Scientist: The target is a redoxin domain-containing protein from Odoribacter, or possibly one domain of it: MGCTSSKKEIKQVVEHWMGKEIVFPSNLTMKIYGKDTLDYSLLNHKYKIFHYVDTNGCHECQLKFYEWQRLQKQIDSLQTDIAIVYVVFAKHYHPVEVSQQLNRFGTPIIYDSLGIMDKQNNLSFNPRYKTFLLDSMNHVIGIGNPVTNKQVWEWYKIKIGDIRKKETITQ

The starting design is a 66-residue minibinder: MSERLRRLLKLLREVLEENGYDVSGIPDDKDKFKKIMSDPKNDFPELIYAQVVDEIIEAFEEEEEE

Structure prediction before any mutation:
């Protein structure tokens, strides 16, 4: 048995995911507080923080809508073209909808009720590897959850800030 | 040295400090950095660490191409 398995796993995850395209189905069910929305422009943002929650088989499946709402406020203050793309796979969505409303997370939730997005993208069973920073073409440019690790958020801001500075300099 | 590289090195030091690791030997020179980070004792099993190290190496390489 190898003594480097967890280090090797991290390198394999990074090598596997960095640069890969996250694929979205052509038909998406999006809701805010359980009510349908038509905001498909969510996927056209320059940057996306993609977060996939599987409530059916996840031992660590905490929605954390309060923390995601706080991140959304931070994003709003940056005035940068970033969207939170929050996807939930659940058998029963009522608890998800109640939690979203109680925590005032007013961002659309994508309902992956059949787990199609999970399978299409072959997402990891490990929830640590189900959160990505995506570029405008939906390619992975960062791996990690900025809500549970503030250093991931600082890193994402560096990546996004560097691009904005390059655009300013070329004026 | 680019501002991106400076910010990435600062972040790496913060990641190491918060995880209880010694940050005194983190160089700002590409060859020394690659040598130190290639040592298995410095290969921590954290997603943020692995990605930031890779990005620092990339940033060093971008500066050399100019």

Where does it sit?

Colleague: Its first and third helices lie against the target helix bearing Gln151, Trp155, Ile158 and Lys159. The site also includes the target's strand residue Ile143 and a helix carrying Lys7 and Val14. None of these binders has been made or tested; structures and outcomes alike are computed.

Scientist: Would you expect R4F to destabilise the complex?

Colleague: No, it is predicted to stabilise it. In the binder's first helix, Arg4 touches the target's Asp162. Phe4 keeps that contact and adds Ile158, so burying nonpolar surface probably helps, although binder Glu55 loses its hydrogen bond to target Trp155. This candidate becomes the current lead.

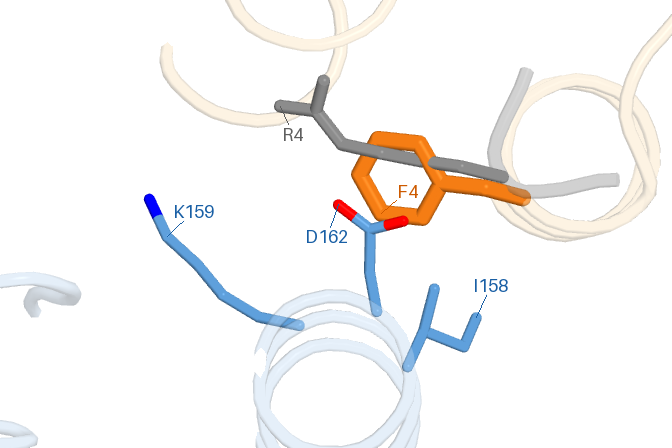
R4F near Ile158 and Asp162, with the old side chain gray, the new one orange and target residues blue. These views use one predicted model apiece and draw its polar contacts as dashes; only those that persist from model to model count as bonds in the text.

Scientist: Does the binder attach better after I48L?

Colleague: Yes, better attachment is predicted. In the current lead, third-helix Ile48 rests on the target's Val152 and Trp155. Leucine also reaches Gln151, and binder Glu55 regains its hydrogen bond. Moving the branch outward seems to improve the fit. The change is carried forward.

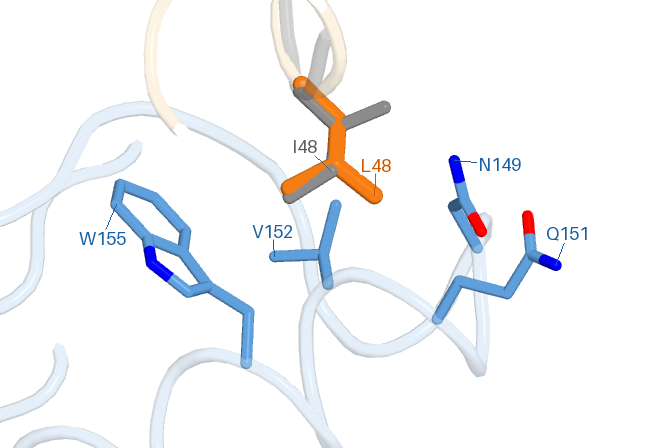
I48L beside the target's Gln151, Val152 and Trp155.

Scientist: Say we introduce V15I. Gain, loss, or no real change?

Colleague: No real change in predicted binding. First-helix Val15 lies against the target's Gln151, which the larger isoleucine only grazes. Valine stays.

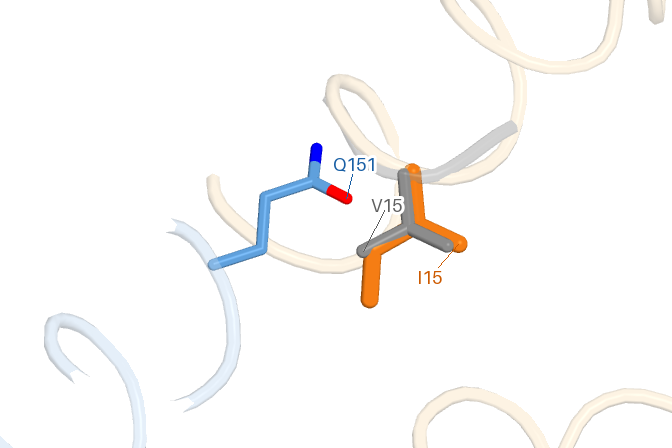
V15I beside the target's Gln151.

Scientist: Does P45H impair binding?

Colleague: No, modelled binding is left intact. The binder's loop residue Pro45 touches the target's Ser6 and Lys7. Histidine keeps only Lys7, and binder Glu14 and Asp43 lose contacts, at little apparent cost. Proline stays.

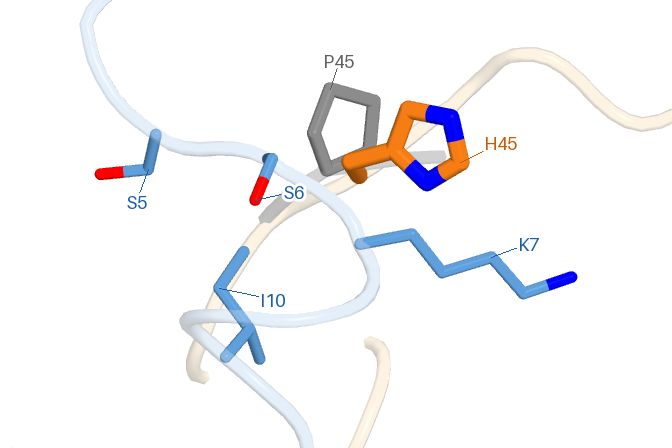
P45H near the target's Ser6 and Lys7.

Scientist: Would P45L destabilise the complex?

Colleague: Yes, it likely would. Leucine keeps both of proline's contacts and adds the target's Cys3, but binder Glu55 loses its hydrogen bond to Trp155 and its packing against Lys159. Those losses may outweigh the addition, so we keep the current lead.

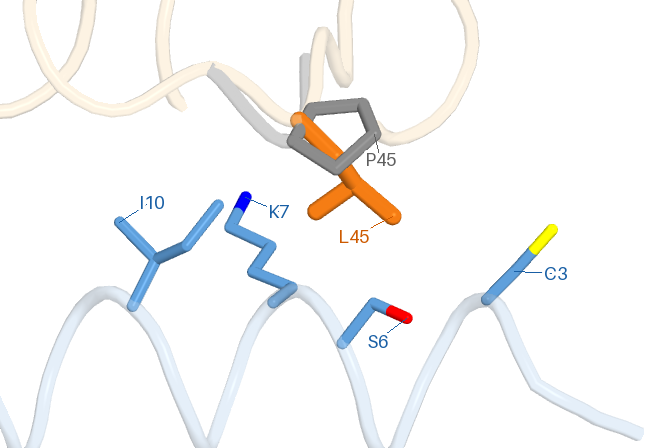
P45L near the target's Cys3, Ser6 and Lys7.

Scientist: With F4L, L11K and L48R together, does it attach better?

Colleague: No, it is predicted to attach far less well, with no dependable placement on the target. The original residues together cover the target's Val152, Trp155 and Ile158. Putting two positive charges into that nonpolar patch is plausibly costly, but no single change can be blamed. All three are dropped.

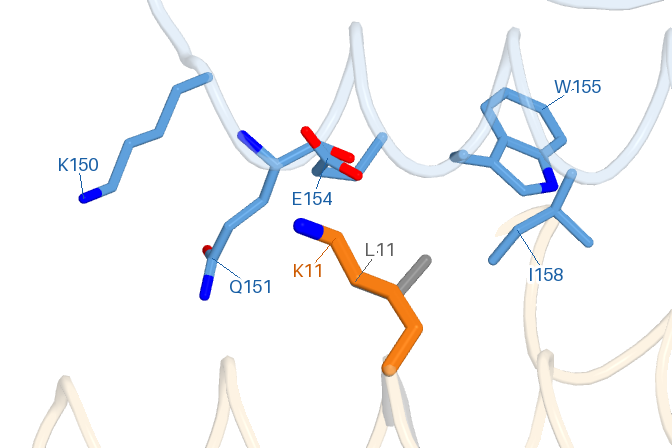
L11K near the target's Trp155 and Ile158, with the candidate overlaid on the earlier pose.

Scientist: Take E46I, A50G and E55D together. Gain, loss, or neither?

Colleague: A predicted gain. Loop residue 46 skims the target's Ile10 before and after, while third-helix position 50 loses its faint touch there. The shorter Asp55 gives up packing against the target's Lys159 but keeps that salt bridge, along with its packing and hydrogen bond to Trp155. Binder Gln51 also reaches target Met18. The credit cannot be divided, and all three join the current lead.

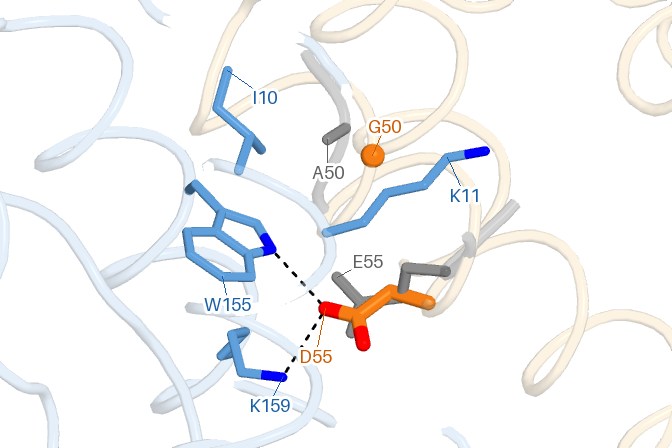
E55D and A50G with the target's Ile10, Trp155 and Lys159.

Scientist: Does Q51N impair binding?

Colleague: Yes, severely, according to the prediction. Third-helix Gln51 touches the target's Val14, Met18, Ile143 and Trp155, and hydrogen-bonds to the Ile143 backbone. Asparagine retains only Trp155. It has the same amide but is one carbon shorter, so reach appears to matter. Glutamine stays.

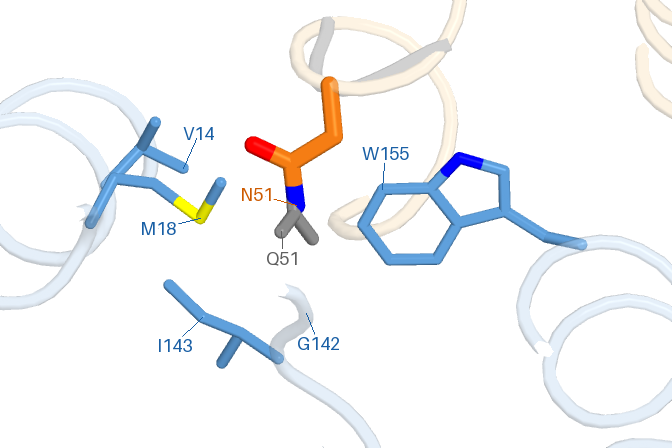
Q51N among the target's Val14, Met18, Ile143 and Trp155.

Scientist: Would you expect V15F, L47A and L48S together to destabilise the complex?

Colleague: Yes, a large destabilisation is predicted. Phe15 still meets the target's Gln151, but Ala47, in the binder's loop, loses Ile143 and keeps only Tyr129. Ser48 keeps Trp155 and gains a hydrogen bond to the Ile143 backbone, yet loses Gln151 and Val152. Binder contacts with target Lys7 also vanish. The new bond probably cannot repay the lost packing, though the changes are not separated. None is kept.

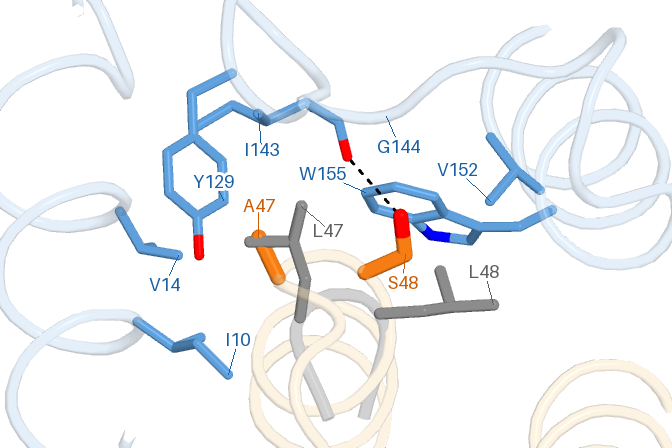
L47A and L48S near the target's Tyr129, Ile143, Val152 and Trp155.

Scientist: Is attachment better with E14K, E18M and I46F combined?

Colleague: No, it is computed to be far worse, and the binder's position becomes uncertain. In the current lead, first-helix Glu14 and Glu18 both hydrogen-bond to the target's Gln151, the former through a backbone contact, while Ile46 merely brushes Ile10. Removing two acids near a lysine-bearing target helix could hurt, as could the bulky ring; these causes cannot be told apart. The set is dropped.

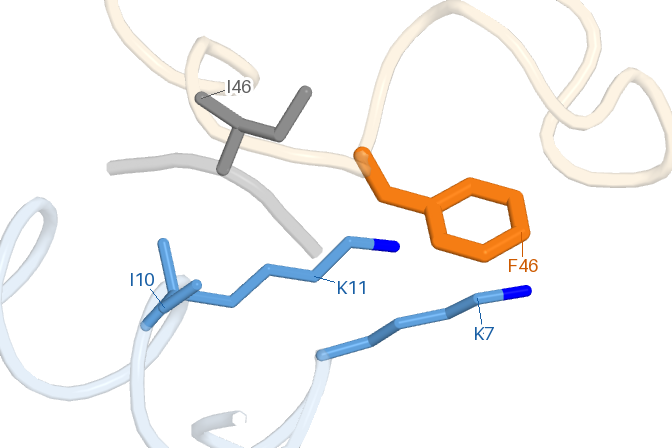
I46F near the target's Lys7, Ile10 and Lys11, with the candidate overlaid on the earlier pose.

Scientist: Say we make V52L. Gain, loss, or no real change?

Colleague: No real change is expected. Both side chains rest on the target's Trp155 from the third helix, suggesting room for either. Valine stays.

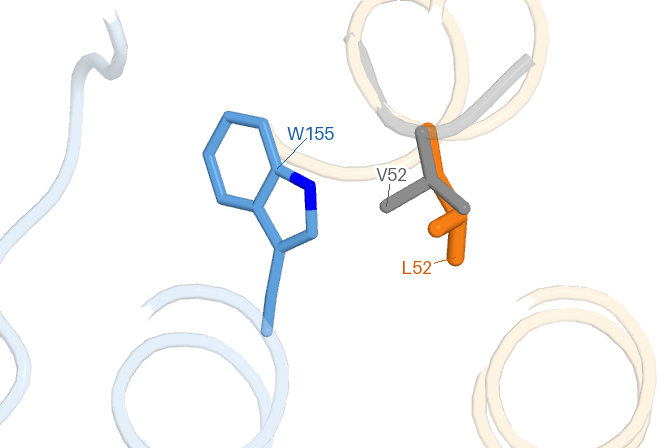
V52L beside the target's Trp155.

Scientist: Does D54I impair binding?

Colleague: Yes, modelled binding is badly impaired. Neither residue at this third-helix position holds a target contact, yet the binder shifts and its Glu18 loses the hydrogen bond to target Gln151. Local contacts do not explain that shift. Aspartate stays.

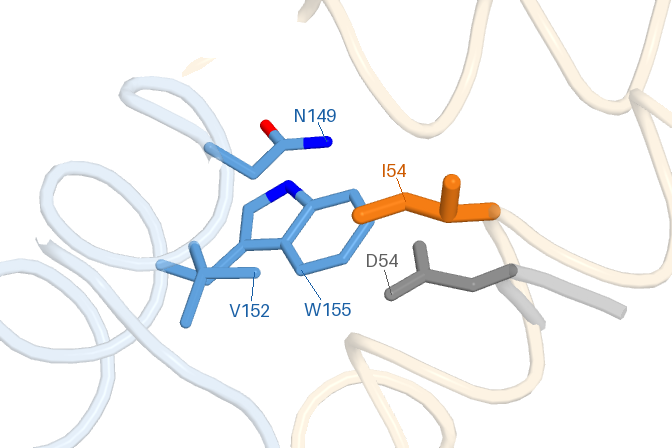
D54I with the target's Asn149, Val152 and Trp155, and the old binder overlaid on the new pose.

Scientist: Would M37K destabilise the complex?

Colleague: No, its stability likely stays the same. This second-helix position has no lasting contact with the target as either residue, which may explain the tolerance. The current lead stands.

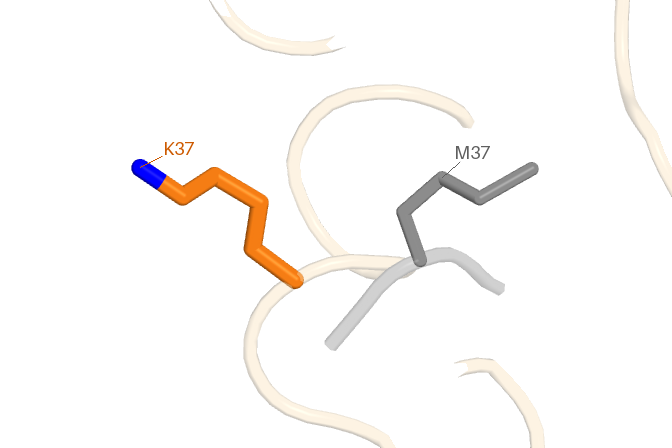
M37K, with no target residue near enough to draw.

Scientist: Does the binder attach better after L11N?

Colleague: No, predicted attachment is far poorer, with no reliable pose. First-helix Leu11 nestles against the target's Gln151, Trp155 and Ile158. A polar amide is probably a poor cover for that surface, which also fits the earlier candidate containing Lys11. Leucine stays.

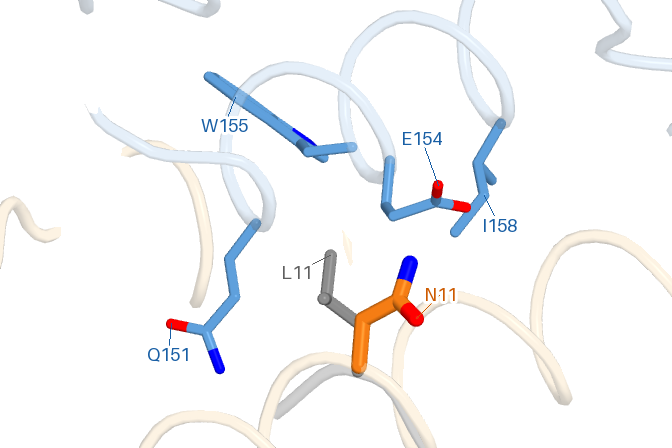
L11N near the target's Gln151, Trp155 and Ile158, with the candidate overlaid on the earlier pose.

Scientist: And A59D: gain, loss, or neither?

Colleague: A large predicted loss, leaving no trustworthy arrangement of the complex. Third-helix Ala59 has no persistent target contact, so contacts offer no explanation. A charge there might disturb the binder's own packing, but that is conjecture. Alanine stays.

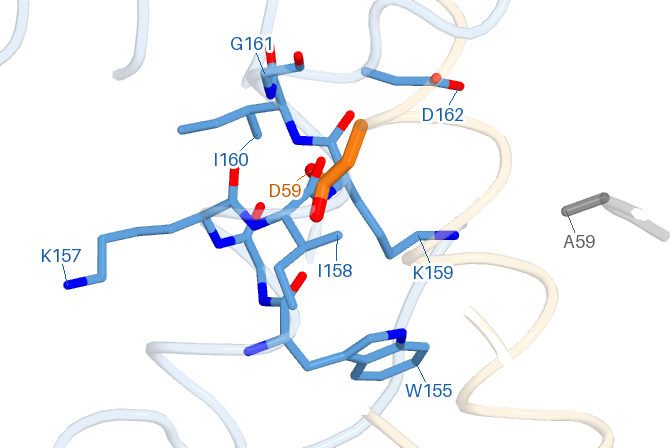
A59D near the target's Ile158, Lys159 and Asp162, with the candidate overlaid on the earlier pose.

Scientist: Does E63D impair binding?

Colleague: No, computed binding is about as before. Neither acid, near the end of the third helix, engages the target steadily. Binder Glu62 comes close to the like-charged target Asp162 without evident penalty. The change is not adopted.

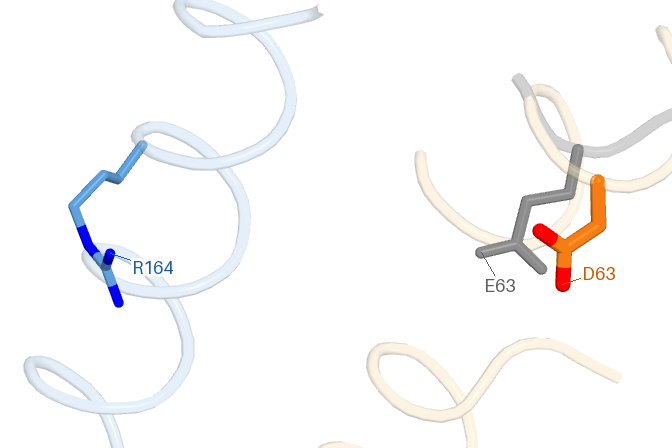
E63D near the target's Arg164.

Scientist: Which design comes out best overall?

Colleague: The one carrying R4F, E46I, I48L, A50G and E55D. It is predicted to bind far better than the start, with a confidently modelled interface: MSEFLRRLLKLLREVLEENGYDVSGIPDDKDKFKKIMSDPKNDFPILLYGQVVDDIIEAFEEEEEE

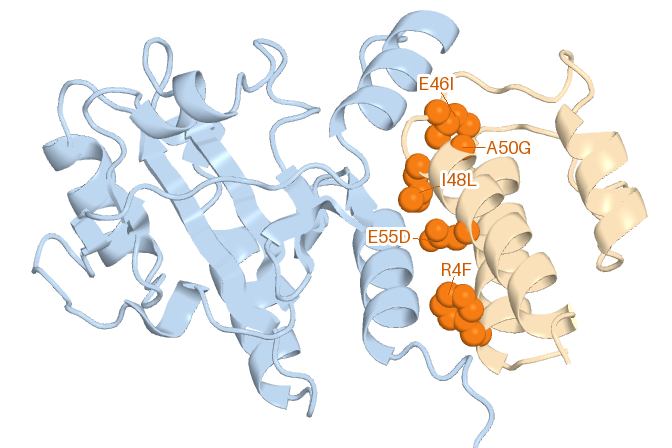
The final complex, with the target pale blue, the binder pale orange and the changed side chains as orange spheres.

Scientist: What does this target want from a binder?

Colleague: The predictions favor nonpolar cover over the target's Val152, Trp155 and Ile158: phenylalanine at binder position 4, leucine at 11 and 48, and valine or leucine at 52. Binder Leu47 extends that cover to the target's Tyr129 and Ile143.

They also favor well-placed polar groups. Binder position 51 needs glutamine's reach to the target's Ile143 backbone. An acid at 55 pairs with target Trp155 and Lys159, and binder Glu14 and Glu18 meet target Gln151, though their separate contributions are unknown.

The predictions argue against shortening Gln51, putting leucine at 45, or placing polar or charged residues at 11 and probably 48. They also disfavor isoleucine at 54 and aspartate at 59, so a position without steady target contact is not necessarily free to change.